Fitting a minibinder to antibiotic biosynthesis monooxygenase

This site on antibiotic biosynthesis monooxygenase mixes hydrophobic side chains with charged groups and a loop rich in hydrogen-bonding partners. A binder must cover the nonpolar surface while compensating any polar group it takes away from water. The structures and outcomes below are computed, so they are likely but unverified predictions.

Target sequence: MVIVAGHITVNPQQRDSYLAGCVSIVEQARQTDGCLDFAITADLLDSDRVNIFERWESQTAVESFRNSGPSEDQSSAILSASVTEYDIASTRPLTDDGTA

Starting binder, 77 residues: SREIRRQARELRRLARERAPHEEIIAQLRRIGRDAGLEREARRAERAIRRGGESMSWFYVFIILAGFLTDLRRKLAQ

Co-folded model of the target and the binder:
């Protein structure tokens, strides 16, 4: 299981436009086999910050999505990025969801 | 470091214009060599090459912004 998580910063006046341009990528990701979660969200406190969270069944699944050639981007708005891939060895649910 | 800032602006322009990945990688290597960020430039290069020619520009821009974050941090020292 792979998690891709972190944040980018954008010009605060361009954040809404940036997020609007990301809608199709989020829709495509959530329809992709092997995508467990995919979110691109405005930060609650920092008006220049956009948070990224992806969870994938495998490295192959995430790389396949990355190479699918999504057409839309808002790249000129990104001022900085700190995004990391995490290869997850084990998980322990914090909340009870679907366990008997 | 005025020349390195010009090189960084050129990298952003290449990305905006959707230049071939090899041109972007060449510019990454140039900045990495001139700014002492060879390891960071190789990391960005490997990430872009892992995706091949069809890698989504959404991810290419995130990778480049990460490298430019490292560069900005280096230049502030």
């Amino acid at each position: 299981m792979v998690i891709v998580a972190g944040h980018i910063t954008v010009n605060p006046q361009q954040r809404d436009s940036y997020l609007a341009g990301c809608v199709s990528i989020v829709e495509q990701a959530r329809q992709t086999d092997g995508c467990l979660d995919f979110a691109i969200t405005a930060d609650l406190l920092d008006s220049d910050r956009v948070n990224i969270f992806e969870r994938w069944e495998s490295q192959t699944a995430v790389e396949s999505f990355r190479n699918s050639g999504p057409s839309e981007d808002q790249s000129s708005a990104i001022l900085s990025a700190s995004v990391t891939e995490y290869d997850i060895a084990s998980t322990r649910p914090l909340t009870d969801d679907g366990t008997a | 470091s005025r020349e390195i800032r010009r090189q960084a602006r050129e990298l952003r322009r290449l990305a905006r214009e959707r230049a071939p990945h090899e041109e972007i990688i060449a510019q990454l290597r140039r900045i990495g060599r001139d700014a002492g960020l060879e390891r960071e430039a190789r990391r960005a290069e490997r990430a872009i090459r892992r995706g091949g020619e069809s890698m989504s520009w959404f991810y290419v821009f995130i990778i480049l912004a990460g490298f430019l974050t490292d560069l900005r941090r280096k230049l502030a020292q």

Target residues are always identified as such; all others belong to the binder. Each trial is compared with the current lead, initially the starting design.

Trial 1. What is the likely effect of Ser56→Gln?

Prediction: Likely a gain in binding. Ser56, in the loop before helix 4, makes a backbone hydrogen bond with target Arg66. Glutamine keeps it, adds hydrogen bonds to target Ser68 and the backbone of target Phe65, and rests against target Ser71. Neighbouring Met55 also settles onto target Arg66. The longer side chain apparently reaches partners that serine cannot. This variant becomes the current lead.

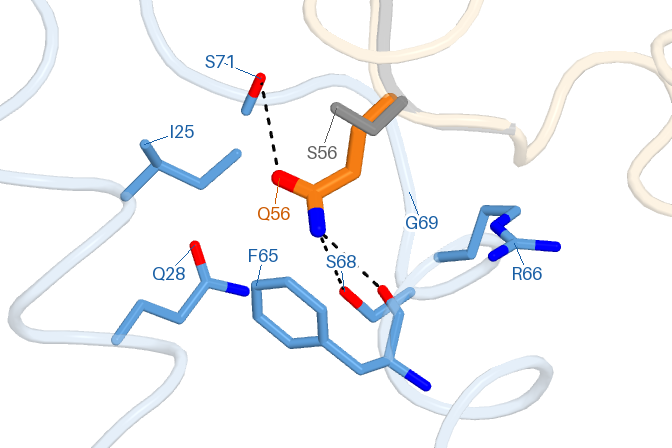
Ser56→Gln, with the old side chain gray, the new one orange, and target residues including Phe65, Arg66, Ser68 and Ser71 blue. In every panel, a dashed line is a polar contact in that particular model; the text follows the consensus of the predictions, so the two can differ.

Trial 2. Is Ser54→Gly + Gln56→Asn + Phe61→His expected to make the association less stable?

Prediction: Yes, less stable. In the loop, Gly54 loses serine's packing against target Asn67, while Asn56 bonds to target Ser71 instead of target Phe65 and Ser68. On helix 4, Phe61 covers target Gln74, Ser75 and Ser76, of which histidine retains only Ser75. The costs cannot be separated here.

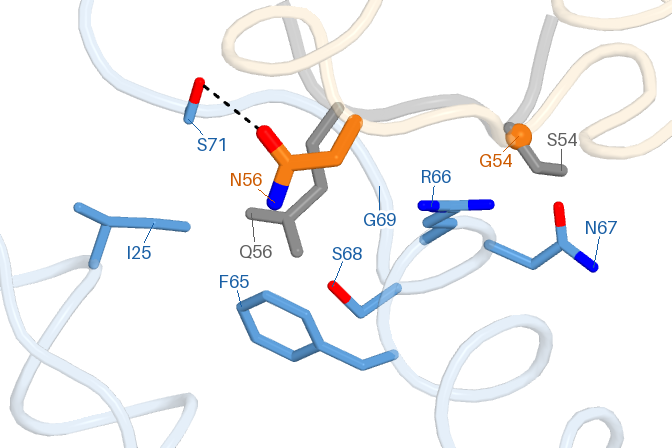
Ser54→Gly and Gln56→Asn, with target Phe65, Asn67, Ser68 and Ser71.

Trial 3. Should Glu22→Ala + Ser54→Gly + Gln56→Asn weaken or strengthen binding?

Prediction: Binding weakens. Position 22, on helix 2, makes no lasting target contact with either residue. The loop again gives up packing on target Asn67 and hydrogen bonds to target Phe65 and Ser68, making its shortened side chains the likelier cause.

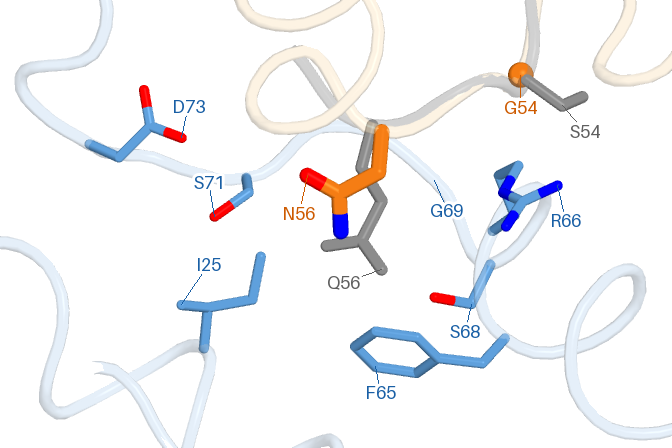
Ser54→Gly and Gln56→Asn, with target Phe65, Arg66, Ser68 and Gly69.

Trial 4. Is it true that Ser54→Gly + Gln56→Asn + Gly66→Ala would leave binding unaffected?

Prediction: No, binding would drop sharply. The same loop contacts disappear, while Ala66 on helix 4 only grazes target Ala81, as glycine does. The contacts do not explain why this loss exceeds the previous one.

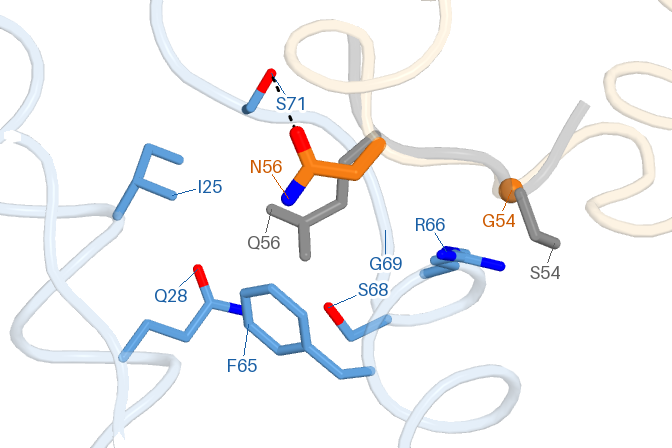
Ser54→Gly and Gln56→Asn, with target Gln28, Phe65, Arg66 and Ser68.

Trial 5. Is predicted binding diminished in the Tyr59→Arg variant?

Prediction: Yes, greatly. Tyr59, on helix 4, hydrogen-bonds to target Glu54 and lies against target Glu54, Phe65 and Arg66. Arginine forms a salt bridge with that glutamate but loses the packing. The binder shifts, breaking its loop's backbone bonds to target Arg66 and Gly69. Charge pairing seems a poor substitute for the ring.

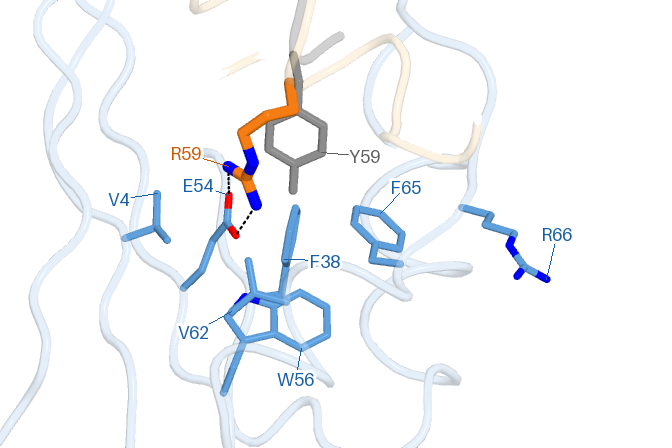
Tyr59→Arg, with target Glu54, Phe65 and Arg66.

Trial 6. What is the likely effect of Gly51→Asp + Gly66→Val + Thr69→Ile?

Prediction: Likely a large loss in binding. In the current lead, Gly51 on helix 3 brushes target Asn67, Gly66 brushes target Ala81, and Thr69 on helix 4 hydrogen-bonds to that alanine's backbone. Isoleucine lacks threonine's hydroxyl, which may matter, but the variant cannot be placed reliably on the target, so the cause stays open.

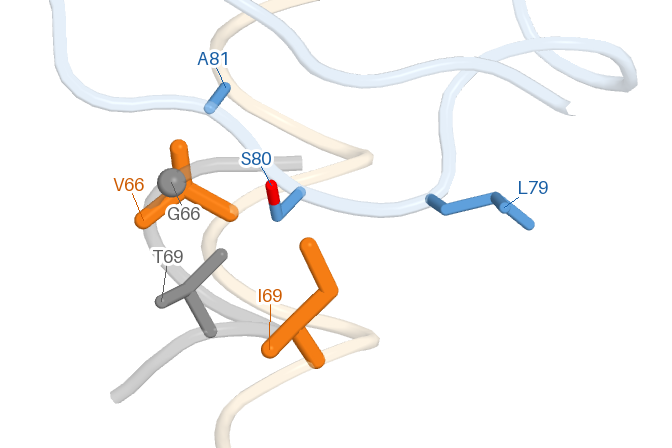
Gly66→Val and Thr69→Ile, with target Leu79, Ser80 and Ala81.

Trial 7. Would Glu23→Ala + Ile48→Leu + Gln56→Ser make the association less stable?

Prediction: Yes, much less stable. Positions 23 and 48, on helices 2 and 3, have no persistent target contact before or after. Ser56 loses glutamine's hydrogen bonds, and the binder moves, parting Arg50, Ser54 and Met55 from their hold on target Glu63, Gly69 and Arg66, respectively. Losing glutamine probably contributes, though the other mutations could act through the fold.

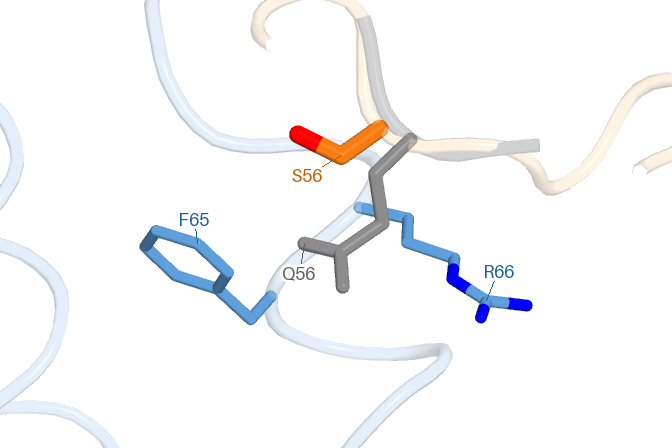
Gln56→Ser, with target Phe65 and Arg66 and the old binder laid onto the new pose.

Trial 8. Is Phe61→His expected to weaken or strengthen binding?

Prediction: Neither; it holds steady. Phenylalanine's packing along target Gln74, Ser75 and Ser76 gives way to glancing contact with target Gln74 and Ile78, suggesting that this packing is dispensable. The current lead keeps Phe61.

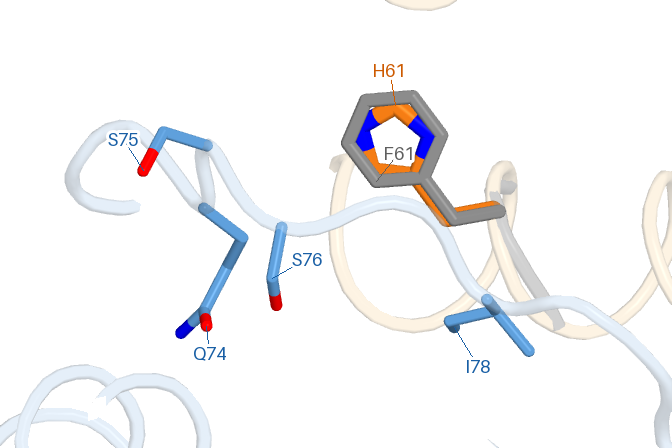
Phe61→His, with target Gln74, Ser75, Ser76 and Ile78.

Trial 9. Is it true that Ala65→Leu would leave binding unaffected?

Prediction: No, binding would drop. Ala65, on helix 4, fits against target Ile78 and Ser80. Leucine also reaches target Ala81, and Phe58 gains a backbone hydrogen bond to target Ser75, but Arg72 loses its bond to the backbone of target Leu79. The added bulk may change how the helix sits.

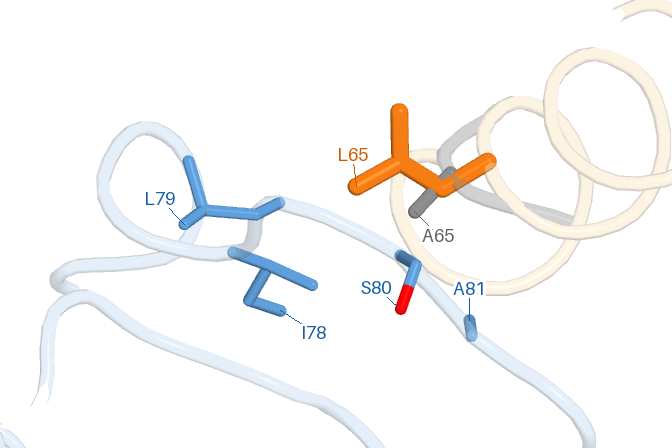
Ala65→Leu, with target Ile78, Leu79, Ser80 and Ala81.

Trial 10. Is modelled binding diminished in the Phe61→Leu variant?

Prediction: No, it is about the same. Of phenylalanine's partners, leucine keeps only target Ser76, while Thr69 picks up packing on target Ser80. An aromatic ring appears optional here. The current lead stays.

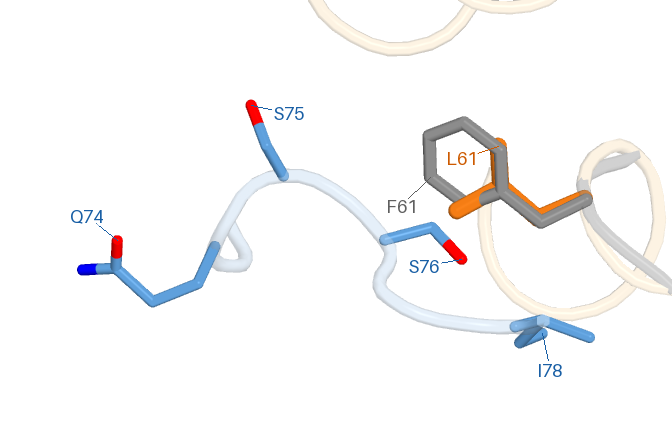
Phe61→Leu, with target Gln74, Ser75 and Ser76.

Trial 11. What is the likely effect of Arg18→Asn + Glu53→Phe + Gln56→Ser?

Prediction: Likely a large loss in binding. All three lie in loops. Asn18 forfeits arginine's salt bridge to target Asp73 and its bond to the backbone of target Gln74, and Phe53 loses a faint contact with target Pro70. Ser56 bonds to that proline's backbone but releases target Phe65 and Ser68. Several lost polar links plausibly add up.

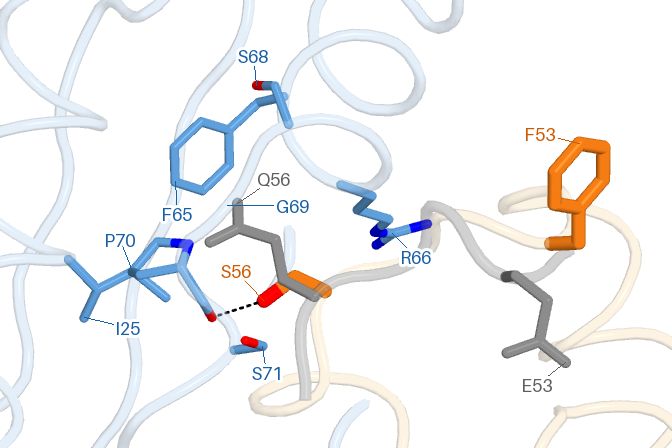
Glu53→Phe and Gln56→Ser, with target Phe65, Ser68, Gly69 and Pro70.

Trial 12. Is Gly51→Arg + Glu53→Asp + Tyr59→Arg expected to make the association less stable?

Prediction: Yes, far less stable. Arg51 and Arg59 form salt bridges with target Glu85 and Glu54, respectively, while Asp53 finds no regular partner. As in trial 5, tyrosine's packing vanishes, the binder shifts, and backbone bonds to target Arg66 and Gly69 break. Replacing Tyr59 could be enough to explain this.

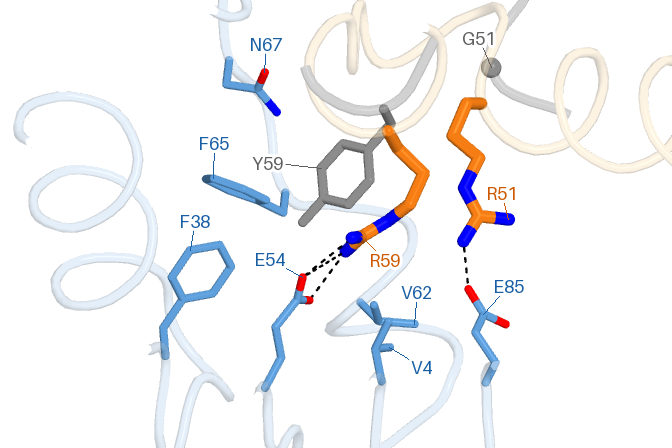
Gly51→Arg and Tyr59→Arg, with target Glu54, Phe65, Asn67 and Glu85.

Trial 13. Should Met55→Glu + Gln56→Ser + Phe58→Arg weaken or strengthen binding?

Prediction: Binding weakens greatly. Phe58, on helix 4, nestles against target Ile25 and Ile40. Arginine leaves the latter and pairs with target Glu54, against which Tyr59 no longer packs. Glu55 only skims target Arg66, and Ser56 retains just its backbone bond. Putting charge on a hydrophobic patch is one of several plausible costs.

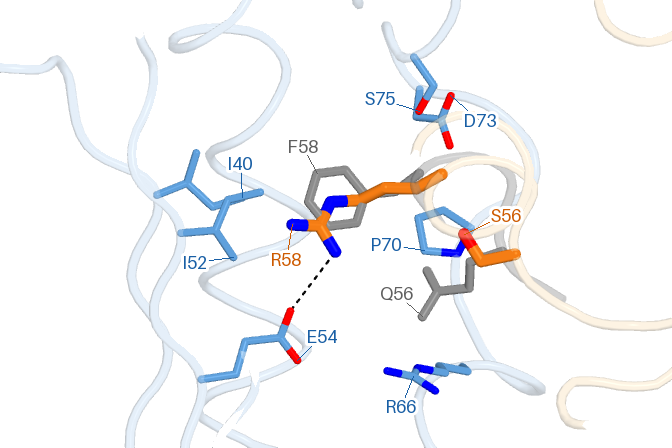
Gln56→Ser and Phe58→Arg, with target Ile40, Glu54, Arg66 and Asp73.

Trial 14. Is it true that Ser54→Thr + Met55→Trp + Tyr59→Phe would leave binding unaffected?

Prediction: No, binding would fall steeply. Thr54 adds hydrogen bonding to target Asn67, and Trp55 leans on target Arg66 as methionine does. Phe59 lies against target Ile25, Phe65 and Arg66 but cannot bond to target Glu54. The missing hydroxyl is a reasonable suspect, though it is not tested alone.

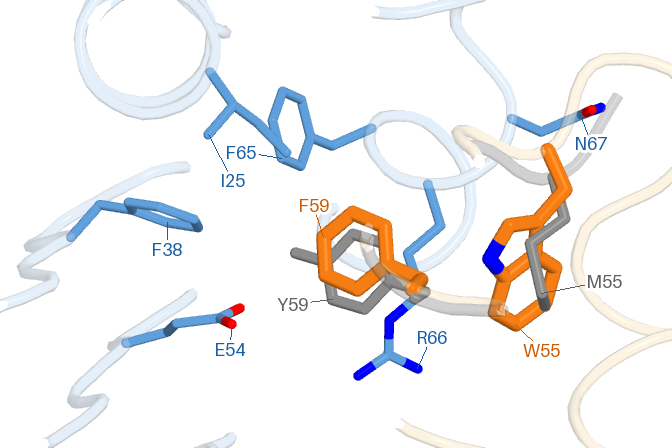
Met55→Trp and Tyr59→Phe, with target Ile25, Glu54, Phe65 and Arg66.

Trial 15. Is predicted binding diminished in the Phe58→Ile variant?

Prediction: Yes, diminished. Isoleucine keeps target Ile25 and gains a backbone bond to target Asp73, but misses target Ile40. Tyr59 also stops packing against target Glu54, and Ala65 against target Ile78. Hydrophobicity without the ring's reach appears insufficient.

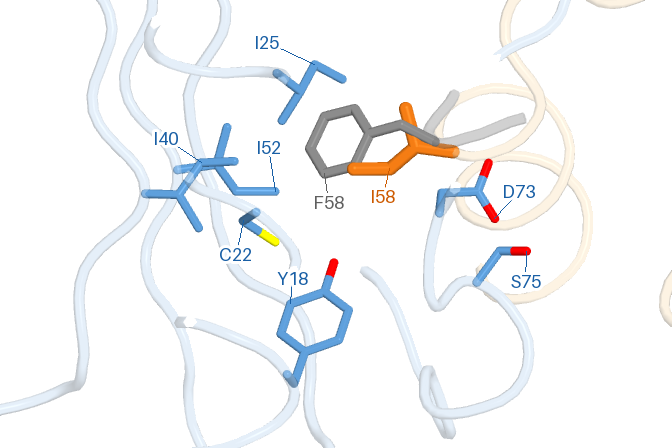
Phe58→Ile, with target Ile25, Ile40 and Asp73.

Trial 16. What is the likely effect of Ser54→Thr?

Prediction: Likely no real change. Threonine trades packing on target Asn67 for a hydrogen bond to its backbone and preserves the backbone bond with target Gly69. This points to Trp55, Phe59 or both as the trouble in trial 14. The current lead keeps Ser54.

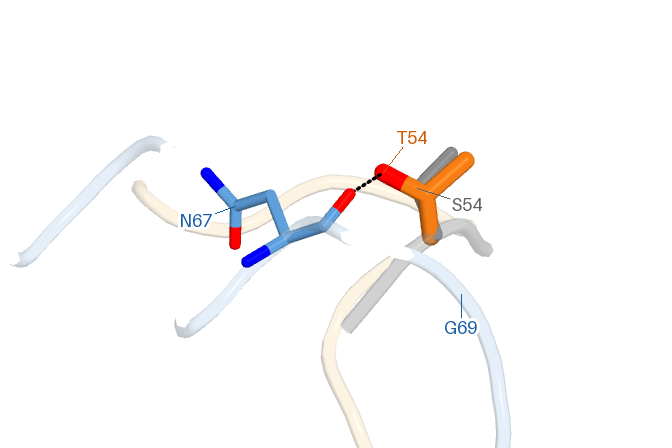
Ser54→Thr, with target Asn67 and Gly69.

Trial 17. Would Phe61→Lys make the association less stable?

Prediction: Yes, much less stable. No dependable bound structure emerges to show what replaces the packing on target Gln74, Ser75 and Ser76. Since histidine and leucine are tolerated, lysine's charge or flexibility is a likelier problem than the missing ring.

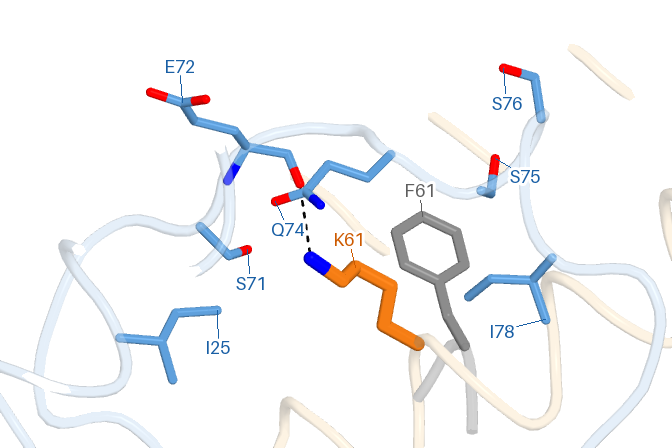
Phe61→Lys, with target Gln74, Ser75, Ser76 and Ile78.

Trial 18. Is Glu45→Asp + Phe61→His + Gly66→Ile expected to weaken or strengthen binding?

Prediction: Binding strengthens. Position 45, on helix 3, still has no consistent target contact, and His61 rests on target Ser75 and Ser76. Ile66 packs against target Ala81, which glycine hardly reaches, although Ala65 lets go of target Ser80. With His61 neutral alone, Ile66 is a plausible but unproven contributor. Bulk is no guarantee, since the combinations containing Ala66 or Val66 fare poorly. All three mutations enter the current lead.

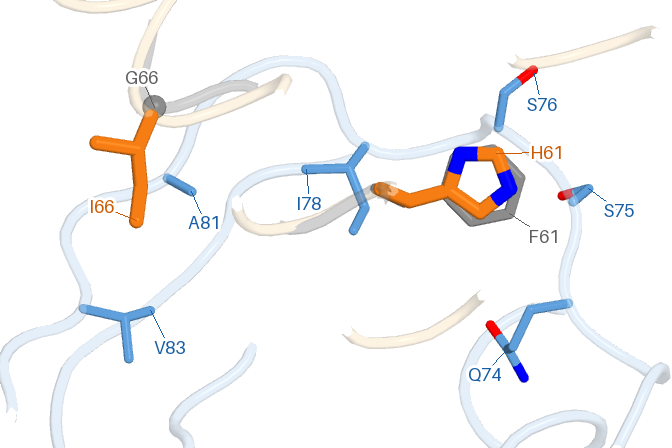
Phe61→His and Gly66→Ile, with target Ser75, Ser76, Ala81 and Val83.

Trial 19. Is it true that Gln56→Ser + Phe58→Trp + His61→Phe would leave binding unaffected?

Prediction: No, binding would drop. Trp58 keeps phenylalanine's partners, adds target Phe38 and Ile52, and hydrogen-bonds to target Tyr18. Phe61 matches histidine's contacts. However, Ser56 loses the bonds to target Phe65 and Ser68, and Tyr59 its packing on target Glu54. These losses may outweigh anything tryptophan offers. The current lead stays.

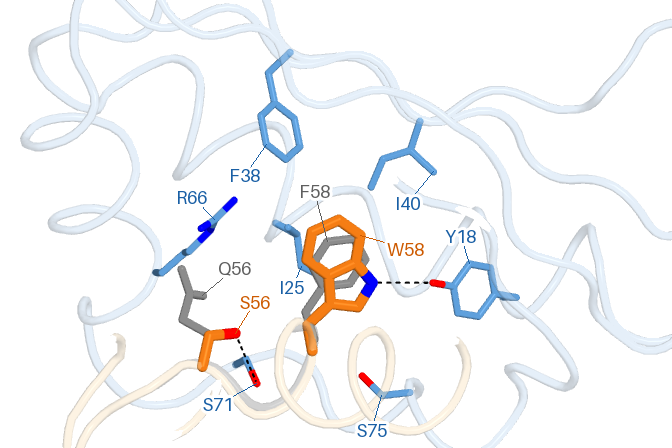
Gln56→Ser and Phe58→Trp, with target Tyr18, Ile25, Phe38, Ile40 and Arg66.

The best design overall comes from trial 18. It carries Glu45→Asp + Ser56→Gln + Phe61→His + Gly66→Ile and is predicted to bind far better than the start, with a confidently modelled interface.

Final sequence: SREIRRQARELRRLARERAPHEEIIAQLRRIGRDAGLEREARRADRAIRRGGESMQWFYVHIILAIFLTDLRRKLAQ

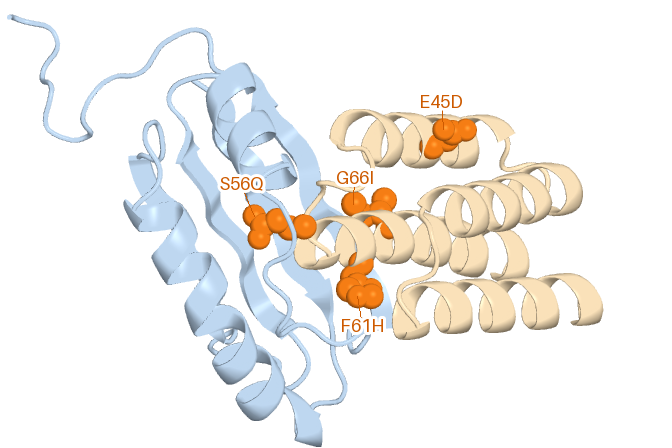
The whole final complex, with the target pale blue, the binder pale orange, and side chains that differ from the start as orange spheres.

The predictions favor a hydrogen-bonded loop followed by a closely packed helix. In the loop, they favor glutamine at 56, reaching target Phe65 and Ser68, and serine or threonine at 54, with backbone bonds to target Arg66 and Gly69 intact. On helix 4, they favor phenylalanine at 58 across target Ile25 and Ile40, and tyrosine at 59, offering both a ring and a hydroxyl for target Glu54. Position 61 accepts phenylalanine, histidine or leucine, and 65 does better as alanine than leucine. Isoleucine at 66 is supported only in combination. Arg50 pairing with target Glu63, Ile62 against target Val83, and Thr69 and Arg72 bonding to the backbone of target Ala81 and Leu79 complete the interface, though none is tested alone.

The predictions disfavor shortening Gln56, giving up the rings at 58 or 59, and placing lysine at 61. New salt bridges do not rescue any variant here that sacrifices that aromatic packing.